# Replacements in a minibinder against RsmD

The target is the 16S rRNA (guanine(966)-N(2))-methyltransferase RsmD from Alcaligenaceae.

Target sequence: MGRTVRIIGGQYKKSTLPVLEIDGFRPTPDRVRETLYNWIDHFWYGVYEDKSVLDLFAGTGALGFEAASRGARYVLLSDQNPKVIEELRKSRDKLKADAVRINSLGVPKILERMDASRFDLVLLDPPFNSDLLETTKPYLEQILLPQGLVYIESNKPQTLNESFELLRESKAGQVYFYLFKFKRDNI

Starting binder: QLTEAQKKEGKALVRAELAAVARLIEFFRRLKDRAGGKDRERYRDIIRKLFKIEDKLQNIWELVEQ

The two are predicted to dock like this:
């Protein structure tokens, strides 16, 4: 019997997602995930039905499945670990989460194949001590819709360029987490 | 083993199939959203089967890449 994390709100509330044993294990605490989705609810007025979400380093899928649970139209989960992908597919099937799409490509290949701005929210919780966050940052402007949101979780302070506005930041122990807005206006 | 040219061609073909499956998934999601009763459940069943096809196409892409 392994550890699980729980979906906090929405249609899948209280459903569990398995946590795989992986080196450098660091599950986002329920409280941090709750804080994030309180922030998102504030800026979206609790309305998810027309939103597209990318969870680029999905892991358990807890961040992305939460958006789907709350009614997001489209949620893309990706991870480069094949065992993680297998569990994400099982979780989608168990939850009947037909808003959730799963892609087994890792960064940067998944980003290179994205051919249009399409996301209202990009969730970035890469492994600490990797360069994956820095590798991802140059792609953010091309994949976000105008006024799209970016969540970053890191063991170090983080900034984005002048195209982004910091909306929220907080800390939990040694973990920094941020919500930014892409300032591009609709055209 | 596949040559690099064969890998390139195989990946392009699989990508085209993935794009087609994505369009089918979205089509049936729109039908499901407007449907009720048995029709809604039928469209969900179709979407779940299309997810399995998408998953297998991604696995095939990985095998071609090897």
């Amino acid at each position: 019997m392994g550890r699980t994390v729980r979906i906090i709100g929405g249609q899948y509330k209280k459903s569990t997602l398995p946590v795989l044993e992986i080196d450098g294990f660091r599950p986002t605490p329920d409280r941090v995930r709750e804080t994030l989705y309180n922030w998102i609810d504030h800026f979206w007025y609790g309305v998810y039905e027309d939103k597209s979400v990318l969870d680029l380093f999905a892991g358990t899928g807890a961040l992305g499945f939460e958006a789907a649970s709350r009614g997001a139209r489209y949620v893309l989960l990706s991870d480069q670990n094949p065992k993680v992908i297998e569990e994400l597919r099982k979780s989608r099937d168990k939850l009947k989460a037909d808003a959730v799409r799963i892609n087994s490509l890792g960064v940067p290949k998944i980003l290179e194949r994205m051919d249009a701005s399409r996301f209202d929210l990009v969730l970035l919780d890469p492994p600490f001590n990797s360069d994956l966050l820095e590798t991802t940052k140059p792609y953010l402007e091309q994949i976000l819709l105008p006024q799209g949101l970016v969540y970053i979780e890191s063991n170090k302070p983080q900034t984005l360029n002048e195209s982004f506005e910091l909306l929220r930041e907080s800390k939990a122990g040694q973990v920094y987490f941020y919500l930014f807005k892409f300032k591009r206006d609709n055209i | 083993q596949l040559t690099e040219a064969q890998k390139k061609e195989g990946k392009a073909l699989v990508r085209a199939e993935l794009a087609a499956v994505a369009r089918l998934i979205e089509f049936f999601r729109r039908l499901k959203d407007r449907a009720g009763g048995k029709d809604r459940e039928r469209y969900r069943d179709i979407i779940r089967k299309l997810f399995k096809i998408e998953d297998k196409l991604q696995n095939i892409w990985e095998l071609v890449e090897q």

Every structure and outcome here is a computed prediction, unverified by experiment.

## Proline in place of Arg29, threonine in place of Gln58

Q: If I give the binder Pro29 and Thr58, does predicted binding go down?

A: Yes, sharply, and no reliable complex emerges. In the starting binder, Arg29 hydrogen-bonds to the target's backbone at Arg73 and Asp98, as Gln58 does at Ile102. Proline may disrupt the first helix and threonine may lack reach, but their effects cannot be separated.

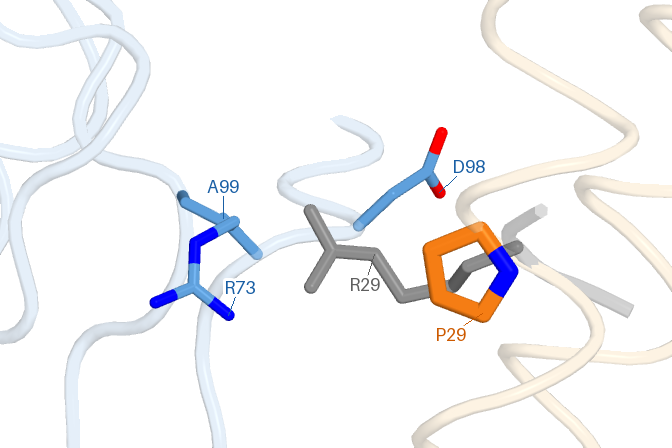
Proline in place of Arg29, with the old side chain gray, the new one orange, and target Arg73, Asp98 and Ala99 blue. Throughout, dashed lines are the polar contacts of just the one model drawn; the text counts only contacts that most of the models share.

## Aspartate in place of Ala22

Q: How does the Asp22 mutant fare against the incumbent, still the starting binder?

A: Far better, the model predicts. Alanine, on the first helix, only grazes the target's Arg101, whereas aspartate forms a salt bridge with it. That charge pairing probably explains the gain, and Asp22 is carried forward.

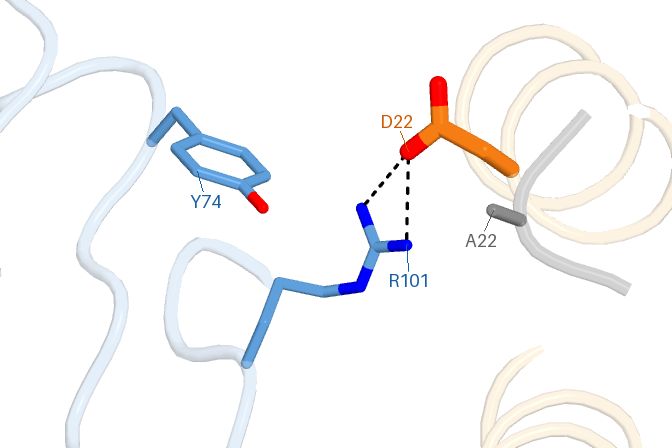
Aspartate in place of Ala22, with target Tyr74 and Arg101.

## Leucine in place of Arg29, tyrosine in place of Phe51

Q: Does the mutant with Leu29 and Tyr51 lose or gain predicted affinity?

A: It loses heavily, and its placement becomes uncertain. Leucine's side chain cannot make arginine's hydrogen bonds. On the second helix, tyrosine adds a hydroxyl where Phe51 rests against the target's Arg92 and Asp98. Either could be responsible.

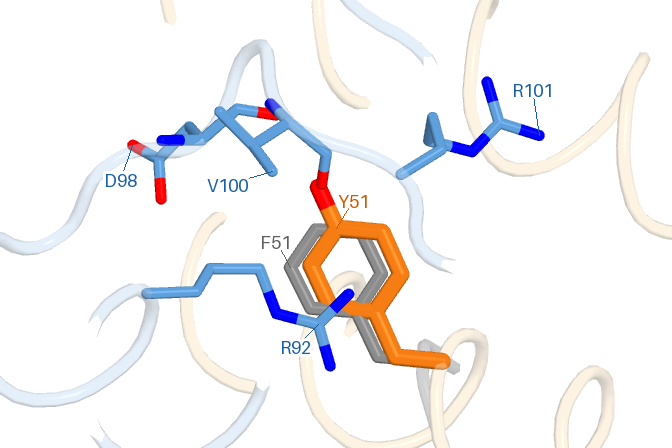
Tyrosine in place of Phe51, with target Arg92, Asp98, Val100 and Arg101.

## Arginine in place of Glu26, methionine in place of Glu54

Q: Do Arg26 and Met54 reduce the binder's computed affinity?

A: Yes, greatly. The glutamates pair with the target's Arg73 and Arg101, respectively. The mutant sits differently, with Arg26 reaching target Asp50 and Asp120 and Met54 lacking a consistent partner. The more positive face probably suits the original, arginine-rich site poorly.

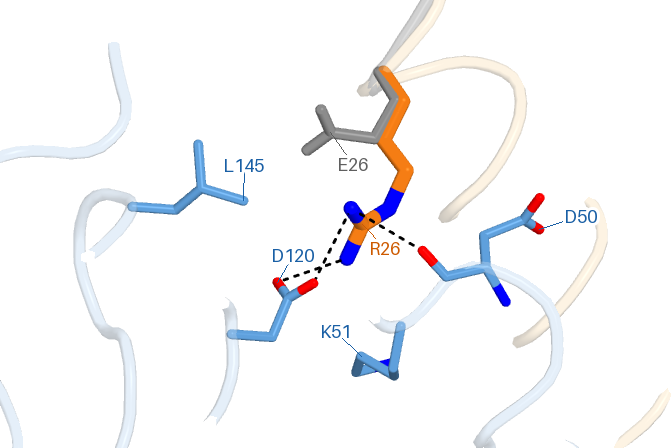
Arginine in place of Glu26, the old binder overlaid on the new pose, with target Asp50, Lys51 and Asp120.

## Lysine in place of Arg29

Q: If I introduce Lys29, does modelled binding go down?

A: Yes, it drops. Lysine keeps the hydrogen bond to the backbone of target Arg73 but loses the contacts with Asp98 and Ala99. Charge alone seems insufficient without arginine's broad, hydrogen-bonding guanidinium group.

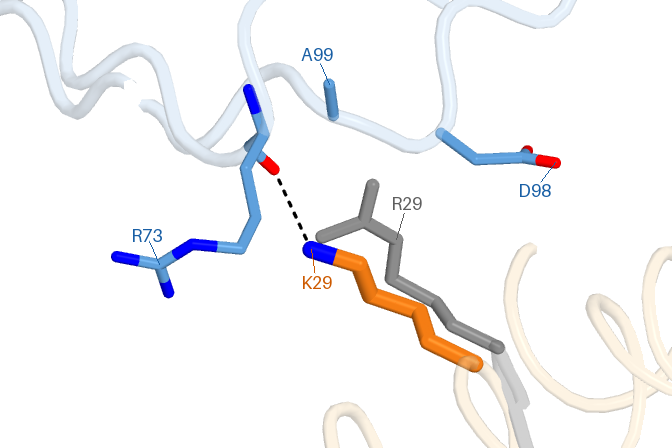
Lysine in place of Arg29, with target Arg73, Asp98 and Ala99.

## Leucine in place of Glu54

Q: How does the Leu54 mutant compare with the incumbent?

A: It is predicted to fare far worse, with no dependable binding arrangement. Leucine cannot reproduce the salt bridge from this second-helix position to target Arg101, which may anchor the binder.

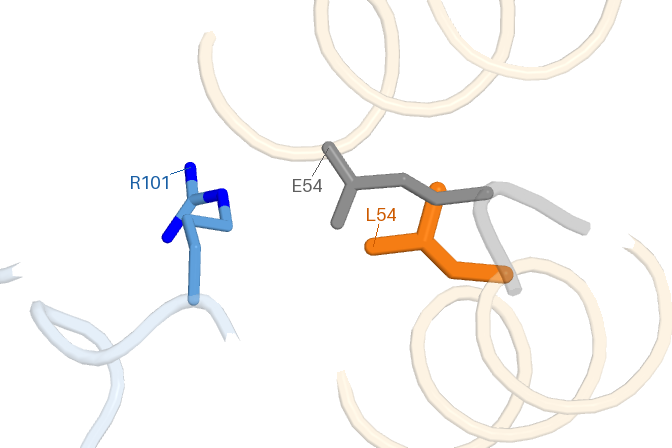
Leucine in place of Glu54, with target Arg101.

## Tryptophan in place of Glu26

Q: Can you tell me whether Trp26 costs or gains the binder predicted affinity?

A: Neither, to any clear degree. The salt bridge to target Arg73 gives way to a ring lying against Arg73 and Tyr74. That packing may compensate, or the bridge may matter little. The incumbent keeps Glu26.

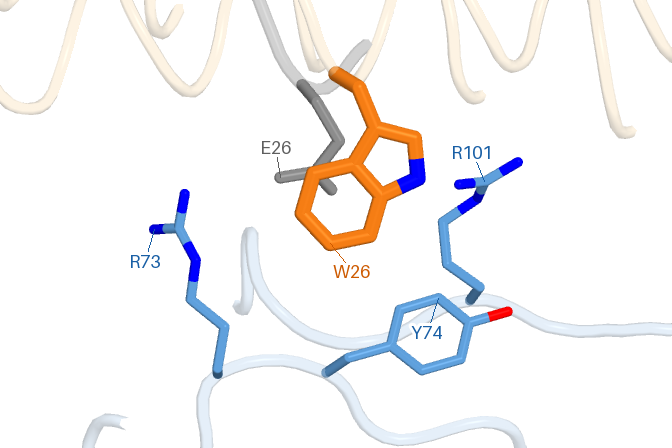
Tryptophan in place of Glu26, with target Arg73, Tyr74 and Arg101.

## Tyrosine in place of Asp55

Q: Does Tyr55 reduce the binder's expected affinity?

A: Yes, severely, and the model cannot place it reliably. Asp55, on the second helix, nestles against target Arg89 in a salt bridge. Tyrosine removes the charge and adds bulk, and both may hurt.

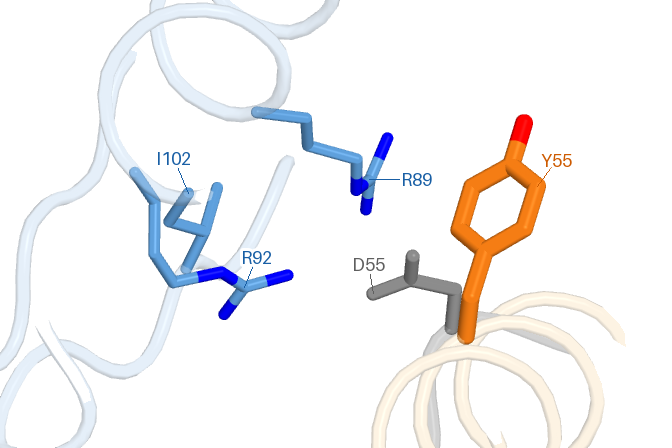
Tyrosine in place of Asp55, with target Arg89, Arg92 and Ile102.

## Glutamate in place of Arg15, glutamine in place of Asp55

Q: If I introduce Glu15 and Gln55 together, does predicted binding go down?

A: Yes, it drops. Glu15 forms a salt bridge with target Arg113, which Arg15 scarcely reaches. Gln55 still touches target Arg89 but cannot pair charges with it, a loss that plausibly outweighs the new bridge.

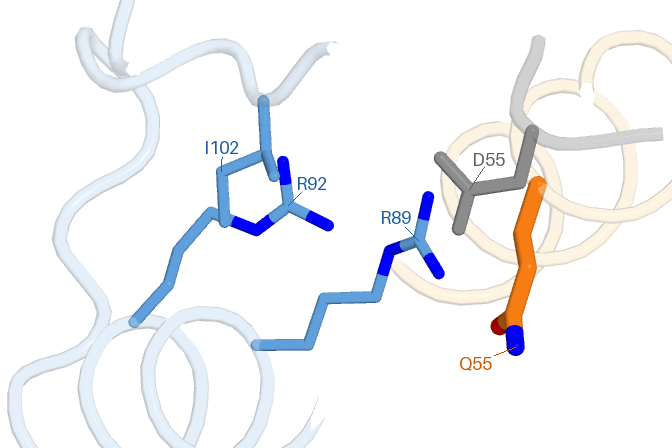
Glutamine in place of Asp55, with target Arg89, Arg92 and Ile102.

## Aspartate in place of Arg15, histidine in place of Glu62

Q: How does the mutant with Asp15 and His62 fare?

A: Far better, by prediction. Asp15 turns a glancing encounter with target Arg113 into a salt bridge. His62 retains glutamate's hydrogen bond to target Ser104 and adds packing and a backbone hydrogen bond there, while leaving Leu105. Neither can claim sole credit, and both join Asp22 in the incumbent.

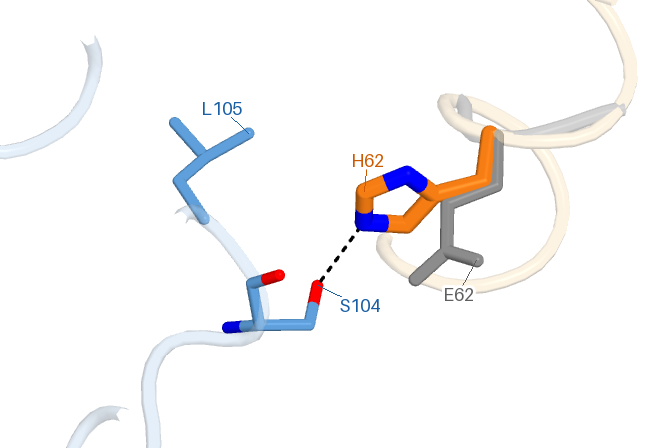
Histidine in place of Glu62, the old binder overlaid on the new pose, with target Ser104 and Leu105.

## Tyrosine in place of Gln58, asparagine in place of His62

Q: With Tyr58 and Asn62, is computed affinity lost or gained?

A: It is lost. Tyr58 contacts the target's Asn103 and Leu105 but gives up glutamine's hydrogen bonds to Arg89 and the Ile102 backbone. Asn62 merely brushes target Ser104, where histidine is hydrogen-bonded. The new contacts apparently fail to compensate.

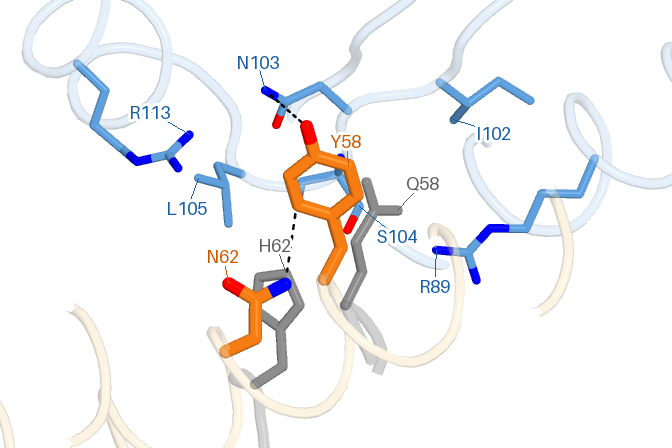
Tyrosine in place of Gln58 and asparagine in place of His62, with target Arg89 and Ile102 through Leu105.

## Glutamine in place of Glu54

Q: Does Gln54 reduce the binder's modelled affinity?

A: Yes, greatly. Glutamine has nearly glutamate's shape, yet the salt bridge to target Arg101 dwindles to a faint contact. Together with the leucine mutant, this suggests that the negative charge itself matters.

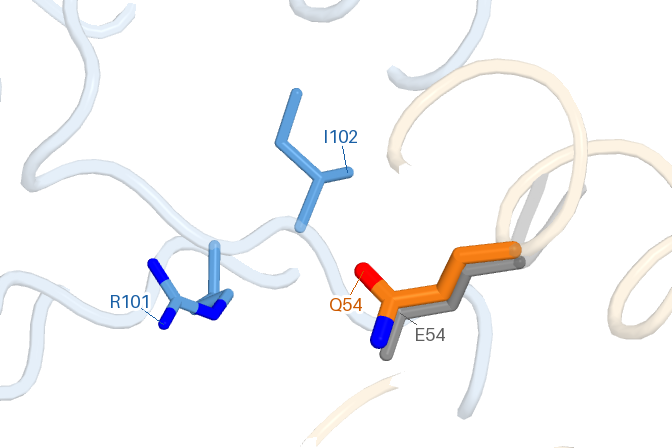
Glutamine in place of Glu54, with target Arg101 and Ile102.

## Glutamine in place of Asp55

Q: If I introduce Gln55 alone, does predicted binding go down?

A: Yes, steeply. In this incumbent, Asp55 forms salt bridges with the target's Arg89 and Arg92, while glutamine only leans on Arg89. This supports suspecting Gln55 in its earlier pairing with Glu15.

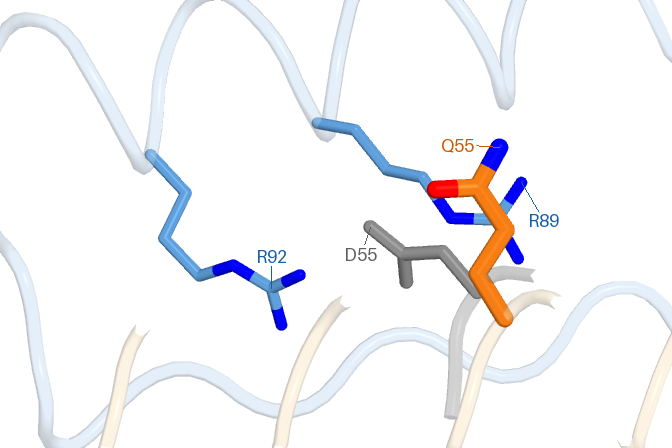
Glutamine in place of Asp55, with target Arg89 and Arg92.

## Aspartate in place of Arg48

Q: How does the Asp48 mutant fare beside the incumbent?

A: About equally in the model, so it is not kept. Arg48, on the second helix, lies against target Lys96 and pairs with Asp98, while aspartate finds no lasting partner. The binder's Lys32 picks up a salt bridge to Asp98, perhaps compensating.

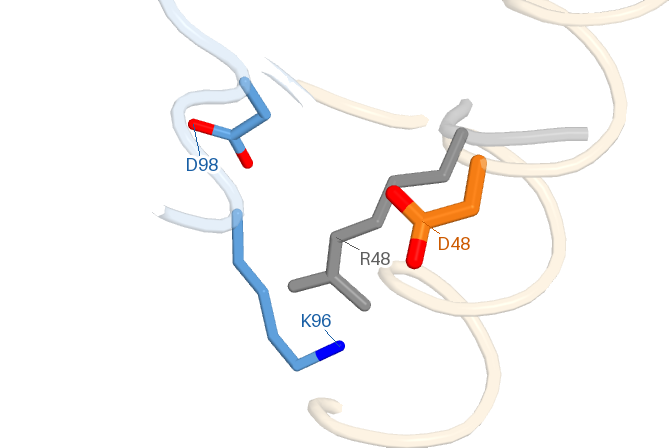
Aspartate in place of Arg48, with target Lys96 and Asp98.

## Tryptophan in place of Asp15

Q: Would you expect the Trp15 mutant to lose or gain affinity?

A: It loses predicted affinity. Tryptophan settles against the target's Leu105 and Arg113 but forfeits the salt bridge to Arg113. Opposite charge seems worth more than bulk at this first-helix position.

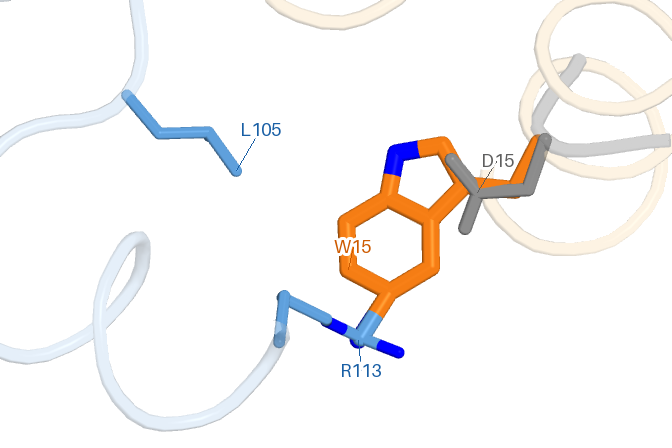
Tryptophan in place of Asp15, with target Leu105 and Arg113.

## Methionine in place of Arg48

Q: Does Met48 reduce the binder's computed affinity?

A: No, it raises it, and Met48 is kept. Methionine gives up the salt bridge to target Asp98 but extends the packing from Lys96 to Arg92 and Asp98. A flexible, neutral chain may fit along their hydrocarbon portions without adding positive charge beside basic residues.

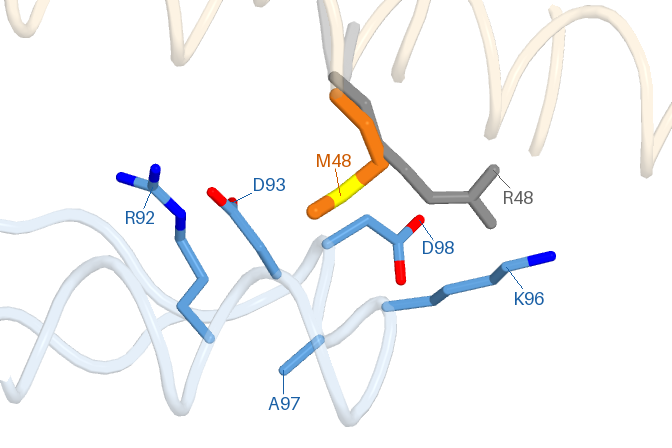
Methionine in place of Arg48, with target Arg92, Lys96 and Asp98.

## Tryptophan in place of Asp55

Q: If I introduce Trp55, does expected binding go down?

A: Yes, drastically, leaving no trustworthy complex. Like tyrosine and glutamine, tryptophan cannot form aspartate's salt bridges with the target's Arg89 and Arg92, so missing charge is the likely common cause.

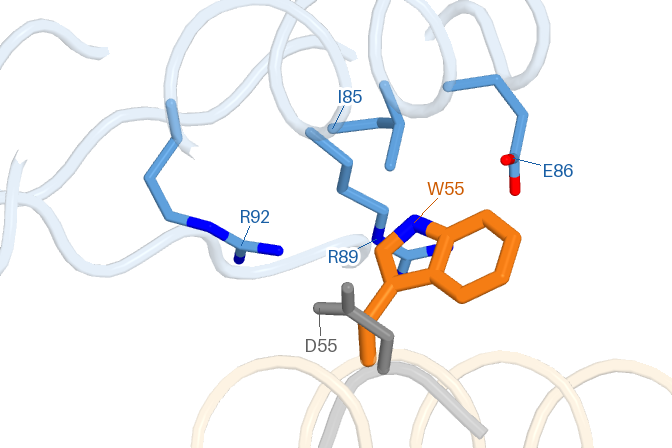
Tryptophan in place of Asp55, the mutant overlaid on the earlier pose, with target Ile85, Glu86, Arg89 and Arg92.

## What the target wants from a binder

The best design carries Asp15, Asp22, Met48 and His62, and is predicted to bind far better than the starting binder.

Final sequence: QLTEAQKKEGKALVDAELAAVDRLIEFFRRLKDRAGGKDRERYRDIIMKLFKIEDKLQNIWHLVEQ

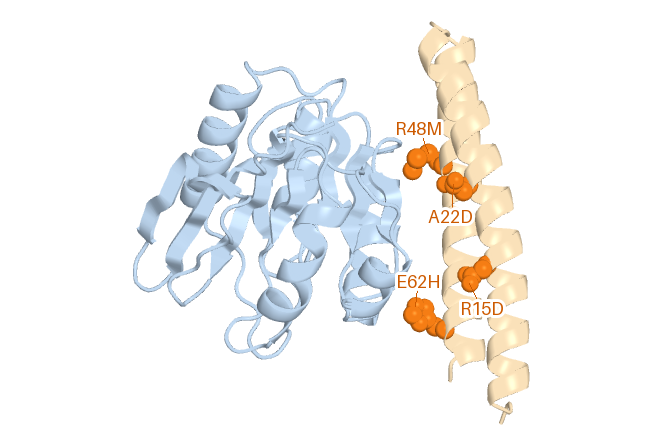
The final complex, with the target pale blue, the binder pale orange, and side chains that differ from the start as orange spheres.

Above all, the predictions favor acidic side chains facing the target's arginines: binder Asp22 and Glu54 at Arg101, Asp55 at Arg89 and Arg92, and Asp15 at Arg113. They also favor hydrogen bonds to the target's backbone, from binder Arg29 to Asp98, Gln58 to Ile102 and His62 to Ser104, although positions 58 and 62 are changed only in paired replacements. At binder position 48, neutral methionine does better than either charged residue, while position 26 tolerates tryptophan without benefit.

The predictions argue against removing the charge at binder position 54 or 55, even with a similar amide, against trading Asp15 for aromatic bulk, and against treating lysine as a stand-in for Arg29.